Side-chain replacements in an antibody Fv against ribosomal protein uL29

The target was large ribosomal subunit protein uL29 from Thermus: MKLSEVKKALEEARKLSPVELEKLIRQKKRELMELRFQASIGQLSQNHKIRETRKMIARLLTVWNEKRRQNA

The starting Fv was: VH: QVQLVQSGAEVKKPGSSVKVSCKASGGSSRRLLISWVRQAPGQGLEWMGWIAFKYGRTNYAQKFQGRVIITADESSNTAYMELNSLKSEDTAVYYCAKGRLEFDEEADPFILLGLDIWGQGTMVTVSS VL: DIVLTQTPLSLPVSLGDQASISCRSSQSVLENKGKTYVHWYLQKPGQSPKLLIYKISSRASGVPDRFSGSGSGTDFTLKISRVEAEDLGVYFCSQAGERFRTTFGAGTKLELK

Here is the predicted structure of the unmutated complex.
Amino acid sequence: MKLSEVKKALEEARKLSPVELEKLIRQKKRELMELRFQASIGQLSQNHKIRETRKMIARLLTVWNEKRRQNA
Amino acid sequence: QVQLVQSGAEVKKPGSSVKVSCKASGGSSRRLLISWVRQAPGQGLEWMGWIAFKYGRTNYAQKFQGRVIITADESSNTAYMELNSLKSEDTAVYYCAKGRLEFDEEADPFILLGLDIWGQGTMVTVSS
Amino acid sequence: DIVLTQTPLSLPVSLGDQASISCRSSQSVLENKGKTYVHWYLQKPGQSPKLLIYKISSRASGVPDRFSGSGSGTDFTLKISRVEAEDLGVYFCSQAGERFRTTFGAGTKLELK
């Protein structure tokens, strides 16, 4: 995933409400679970998608923690 | 709660084929993995292979490679096991069983934690 | 594929005895982040097998605490602290490795003396 795409995704994530962001994080975790299942059964041809999805979840959690501290 | 219901007993002649069905009900078919395991009279359990329903992906035990075909119909949540070129040694009870899968955010692949739901078994008798 | 060797093949007991069943693998069973993939099944006469213990020591739903599993590396053990009549049958150890390829031990028949 290109750096510009990461920056744009983070900008969009910061515009979300805490509820919307939590929903997006849950969606990405479901996507990760599916990618890992595909890999486990020998179906996944693009293993980098697992790493990219993990990284995006970590970035979204960072944004979520920032929102939580600002609302305190 | 998943339940597995198999087709009825069959009597077959050597050289023929058998196709056993296994219908999964009472649960989600997402990431459904069905294994086939057989047991000859008075003998132990012998894994034949599995199918992952969503992708139709299969994996077969080496002993049965080339003779077994496992398929699934996702719309009916039914798996099928077909064994070709039957011999008297293929006389056995054939079970389908659902895999218990573990997902852990730290685990790289999914892990199969055994077979937690079993069908009732299908007796296949091969005799002249 | 990994070969699982069970001992004993037949285990005669009296009700109330402690029972111990061994399962040895031909090579070290894969551990992933402290999790191990050896499982135990009980098949009672005339019934389908039933998952008893998964991940070496975790009891499946509804399994009494008189059943315990242990082991590591290549050596695994199932213990029954006080055998009851409902425990009689054949016990199988199993493992599922890469790509969920599964093998079973030959079984241990737990039976009355």

The site was a helical stretch from M33 to I41, followed by loop residues G42 and Q43. It offered hydrophobic surface at M33, F37 and I41, with charges at E34 and R36. Target residues appear without a prefix, while H: and L: mark the binder's heavy and light chains, each numbered sequentially. All structures and effects on binding were computed, so they are plausible estimates and not measurements.

The first step combined H:R57->Q, H:L101->R and H:F103->I. H:R57 had lain against I41 and hydrogen-bonded to the backbone of I41 and G42, H:L101 had touched F37, and H:F103 had covered M33 and R36. With these replacements, the target was predicted to find the Fv a far looser partner than the template, meaning the best design so far. No reliable pose emerged, so the cause could not be assigned, though a charge beside F37 was a reasonable suspect.

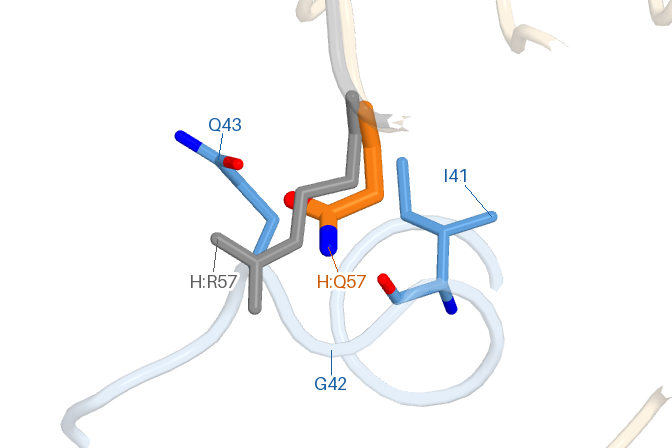
H:R57->Q laid onto the earlier pose near I41, G42 and Q43, with the old side chain gray, the new one orange and target residues blue. Each close-up shows one of several predicted models, with close polar atoms joined by dashes; a bond that most other predictions lack is treated as absent in the text.

Next, L:R99->N replaced a CDR-L3 arginine that rested on G42. The result was likely a binder on par with the template. The asparagine only grazed S40, and H:P109 lost its packing there, suggesting that neither original contact was essential.

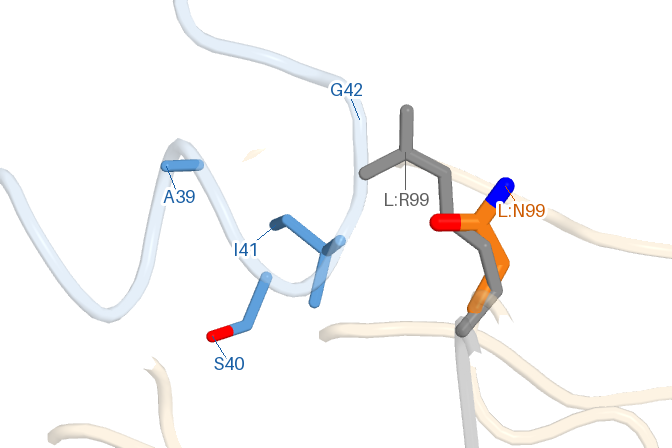
L:R99->N beside A39, S40, I41 and G42.

H:R31->G, H:Y55->F and H:F110->Y came together. All three original residues touched F37. Among their other contacts, H:R31 formed a salt bridge with E34, H:Y55 hydrogen-bonded to E34 and Q38, and H:F110 lay against M33 and R36. Predicted binding went down. The pose was too uncertain to read, but removing the arginine's charge and the tyrosine's hydroxyl may have deprived E34 of partners.

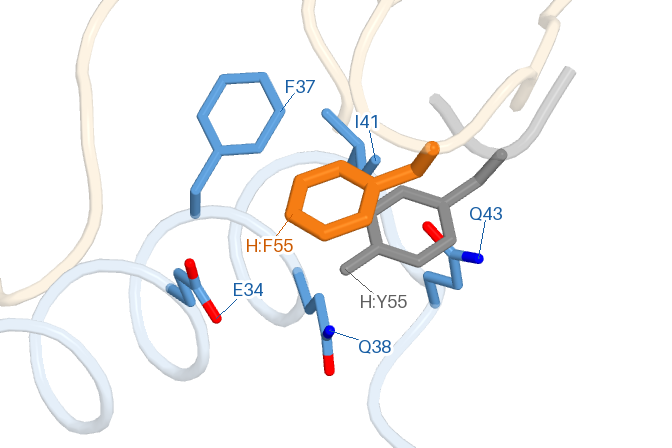
H:Y55->F among E34, F37, Q38, I41 and Q43.

In CDR-H3, H:L101->I, H:F103->L and H:D104->N replaced residues that respectively touched F37, covered M33 and R36, and brushed R36. The target was expected to find this an essentially unchanged partner. H:I101 kept F37 and H:L103 kept only M33, while a backbone hydrogen bond to R36 appeared at H:N104 and vanished at H:D108. Keeping H:101 and H:103 hydrophobic probably preserved enough packing.

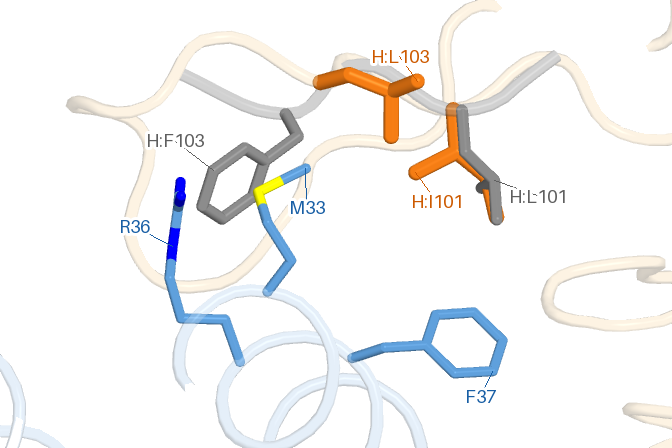
H:F103->L and H:L101->I against M33, R36 and F37.

H:L33->N altered a CDR-H1 leucine that only just reached I41. Modelled binding was about level with the template. The asparagine made no lasting contact, as suited an apparently peripheral position.

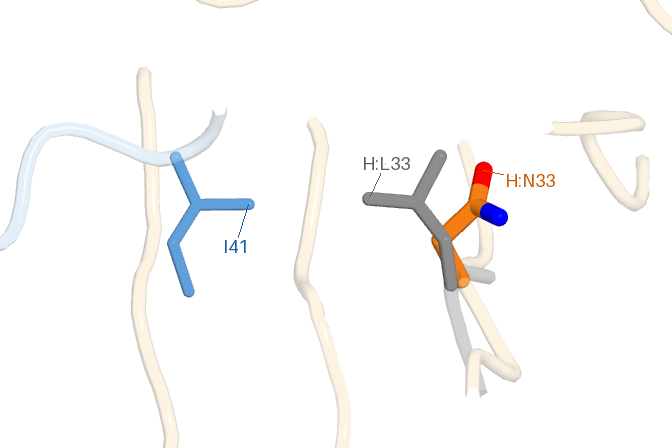
H:L33->N near I41.

The next step joined H:Y55->S, H:L101->R and L:F100->L. Besides its hydrogen bonds, H:Y55 had spread across F37, Q38, I41 and Q43, while H:L101 met F37 and L:F100 sat on S40 and I41. Computed binding fell steeply, and no trustworthy pose was found. H:L101->R had now featured in two large losses, but never alone, and removing the aromatic rings could equally have explained this one.

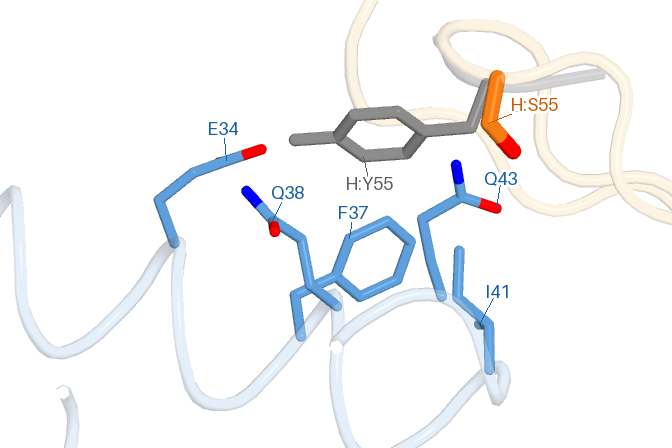
H:Y55->S laid onto the earlier pose among E34, F37, Q38, I41 and Q43.

H:D108->E lengthened an acid that formed salt bridges with R36 and R54 and a backbone hydrogen bond to R36. The target was predicted to find the Fv much the same partner. Glutamate kept the hydrogen bond but lost the salt bridges, hinting that they contributed little net stability. The starting design remained the template.

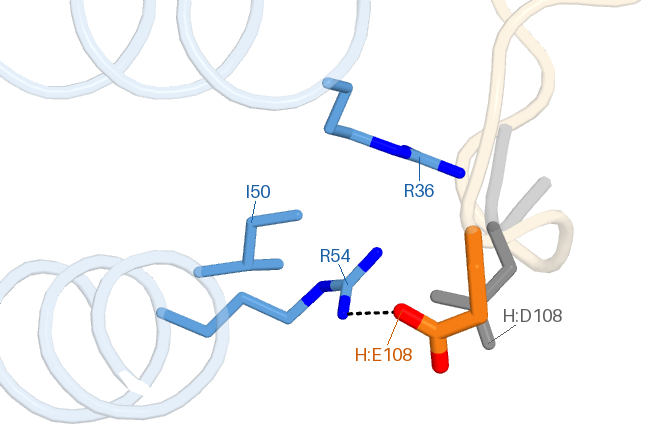
H:D108->E near R36, I50 and R54.

H:A52->V, H:R57->K and L:R99->L surrounded the end of the helix. H:A52 and H:R57 had touched I41, the latter also bonding to the backbone of I41 and G42, and L:R99 had rested on G42. This was likely a better binder, and it became the template. H:V52 reached F37 as well as I41, H:K57 lay along I41 and G42 and kept the G42 hydrogen bond, and L:L99 settled on I41. H:P109 eased away from S40. Fuller hydrophobic cover of F37 and I41 was a plausible reason, though no single replacement could be credited.

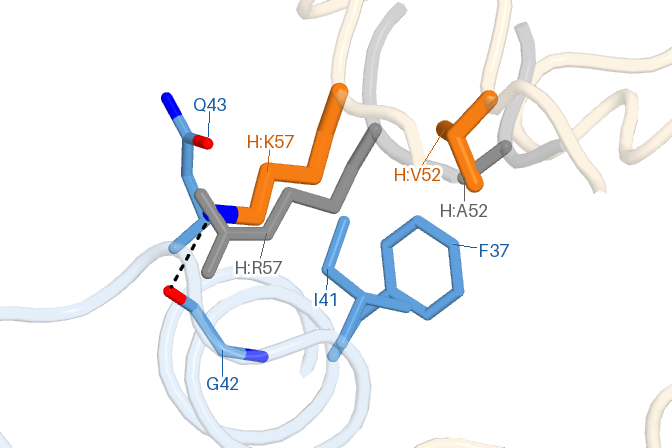
H:R57->K and H:A52->V around F37, I41, G42 and Q43.

On this template, H:D108->L removed the acid that leaned on R36 and paired with R36 and R54. Predicted binding stayed about where it was, and the aspartate was retained. Leucine merely skimmed R36, so the salt bridges again looked dispensable.

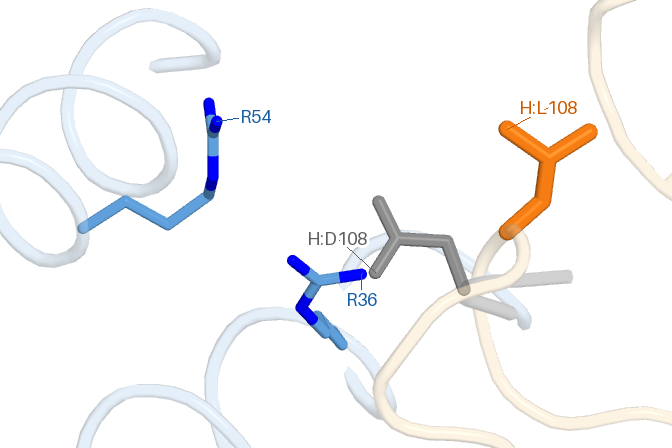
H:D108->L beside R36 and R54.

H:P109->A replaced the neighbouring proline, now in marginal contact with S40. The target was expected to find this a tighter partner, and the alanine was carried forward. It touched S40 just as faintly, so the contacts did not explain the gain. Removing proline's backbone constraint may have let CDR-H3 sit more comfortably.

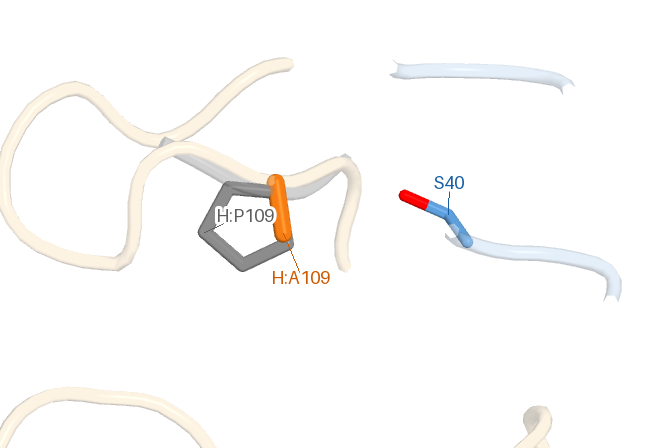
H:P109->A next to S40.

L:L99->K put a positive charge where leucine lay against I41. The variant likely bound on par with the template and was not kept. Lysine contacted I41 and G42, its aliphatic stem presumably standing in for the leucine.

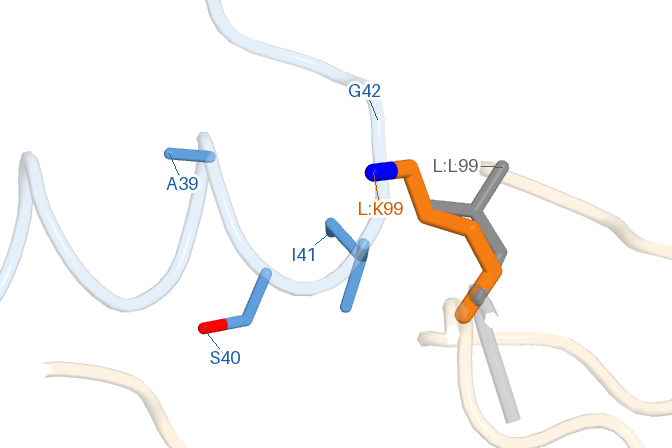
L:L99->K beside A39, S40, I41 and G42.

H:D108->L was then tried with H:A109 present, the aspartate still leaning on R36 and pairing with R36 and R54. Computed binding went up, and the leucine joined the template. This time it packed properly against R36, probably along the arginine's nonpolar stem. The two backgrounds differed only at H:109, which suggested that alanine allowed a fit that proline had hindered.

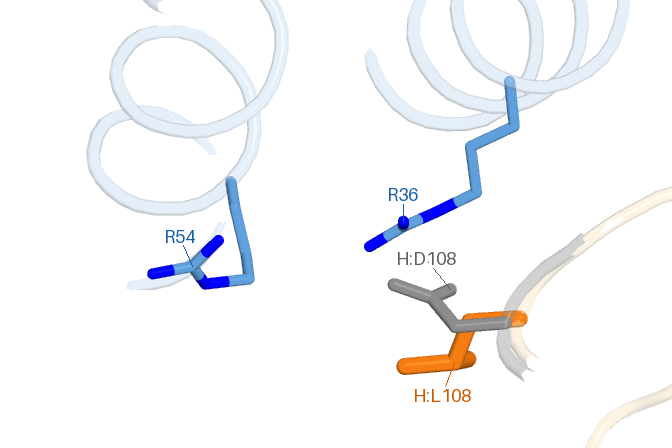
H:D108->L with R36 and R54.

H:F110->L replaced a residue that spanned M33, R36 and F37 and made a backbone hydrogen bond to S40. The target was predicted to find this a far looser partner. Leucine kept M33, F37 and the hydrogen bond but lost R36. Elsewhere, L:F100 gained contact with S40 and H:K57 stopped packing against G42. The broad, flat ring apparently filled this surface in a way that leucine could not.

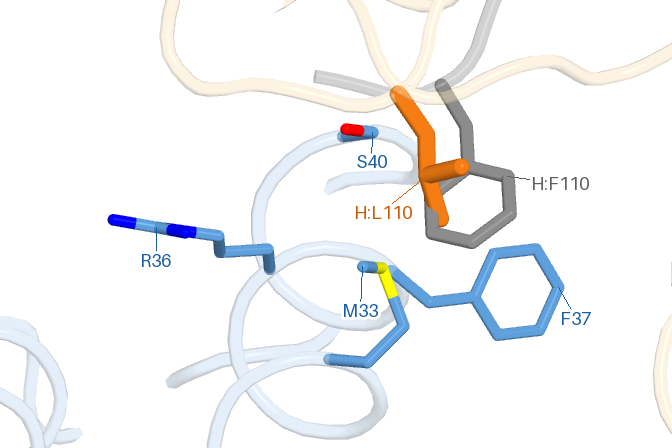
H:F110->L against M33, R36, F37 and S40.

L:F100->Y added a hydroxyl to a ring resting on I41. Modelled binding roughly matched the template, which kept its phenylalanine. Tyrosine made the same contact, so the hydroxyl seemed neither useful nor obstructive.

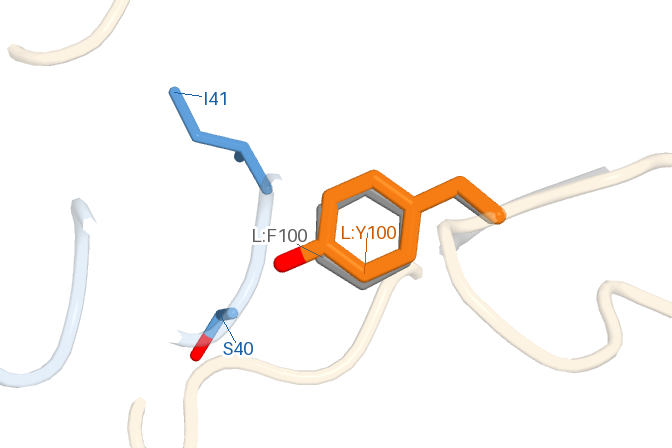
L:F100->Y near S40 and I41.

H:R31->L changed the CDR-H1 arginine that paired with E34 and lay against F37. Predicted binding dropped. Leucine retained F37 but could not form the salt bridge, implying that this charge pair mattered. That also fitted the earlier loss in the combination containing H:R31->G.

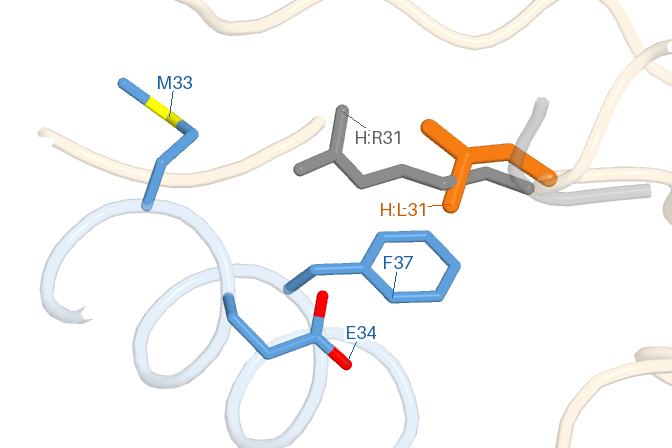
H:R31->L beside M33, E34 and F37.

H:F103->W enlarged the ring covering M33 and R36. The target was expected to find the Fv a looser partner. Tryptophan touched the same residues, so the contacts gave no explanation, although its bulk may have been awkward to accommodate.

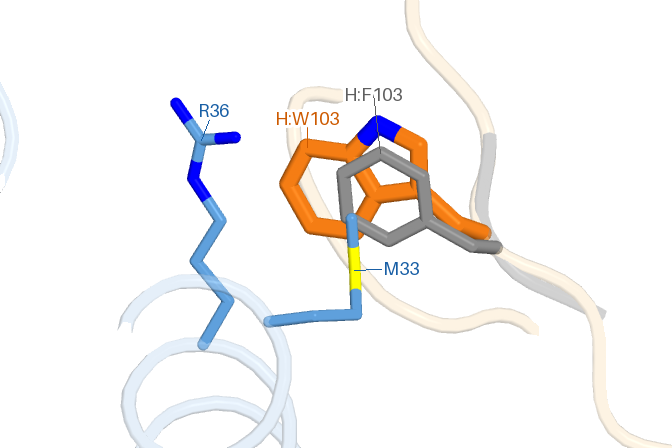
H:F103->W against M33 and R36.

The best design carried H:A52->V, H:R57->K, H:D108->L, H:P109->A and L:R99->L. It had a confidently modelled interface and was predicted to bind far better than the start.

Its sequence was: VH: QVQLVQSGAEVKKPGSSVKVSCKASGGSSRRLLISWVRQAPGQGLEWMGWIVFKYGKTNYAQKFQGRVIITADESSNTAYMELNSLKSEDTAVYYCAKGRLEFDEEALAFILLGLDIWGQGTMVTVSS VL: DIVLTQTPLSLPVSLGDQASISCRSSQSVLENKGKTYVHWYLQKPGQSPKLLIYKISSRASGVPDRFSGSGSGTDFTLKISRVEAEDLGVYFCSQAGELFRTTFGAGTKLELK

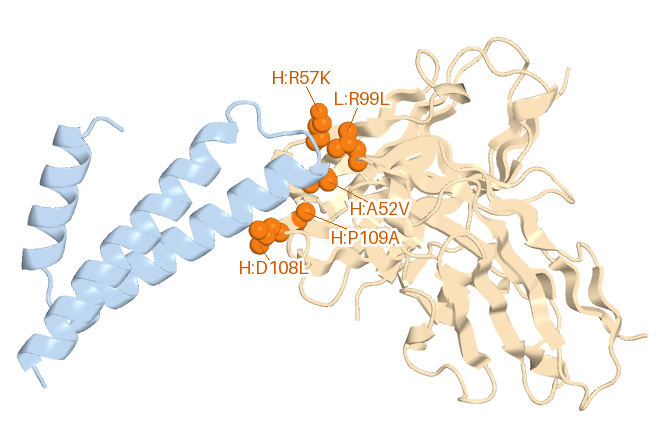
The whole final complex, with the target pale blue, the binder pale orange and side chains that differ from the start as orange spheres.

Overall, the predictions favored close hydrophobic cover of M33, F37, I41 and the stem of R36. Phenylalanine at H:110 was the clearest requirement, accompanied by moderately sized hydrophobic residues at H:101 and H:103. Around I41, the favored arrangement comprised H:W50, H:V52, L:L99 and an aromatic at L:100, with H:K57 bonding to the G42 backbone, though L:99 also accepted lysine. Alanine was preferred to proline at H:109, and only with that alanine did leucine improve on aspartate at H:108.

The polar contacts worth keeping centred on E34, which was met by H:R31, H:K54 and H:Y55, although only H:R31 was tested alone. The salt bridges to R36 and R54 appeared expendable. The predictions argued against leucine at H:110 or H:31 and tryptophan at H:103. Less certainly, because these came only in combinations, they also argued against arginine at H:101 and against giving up the tyrosine at H:55.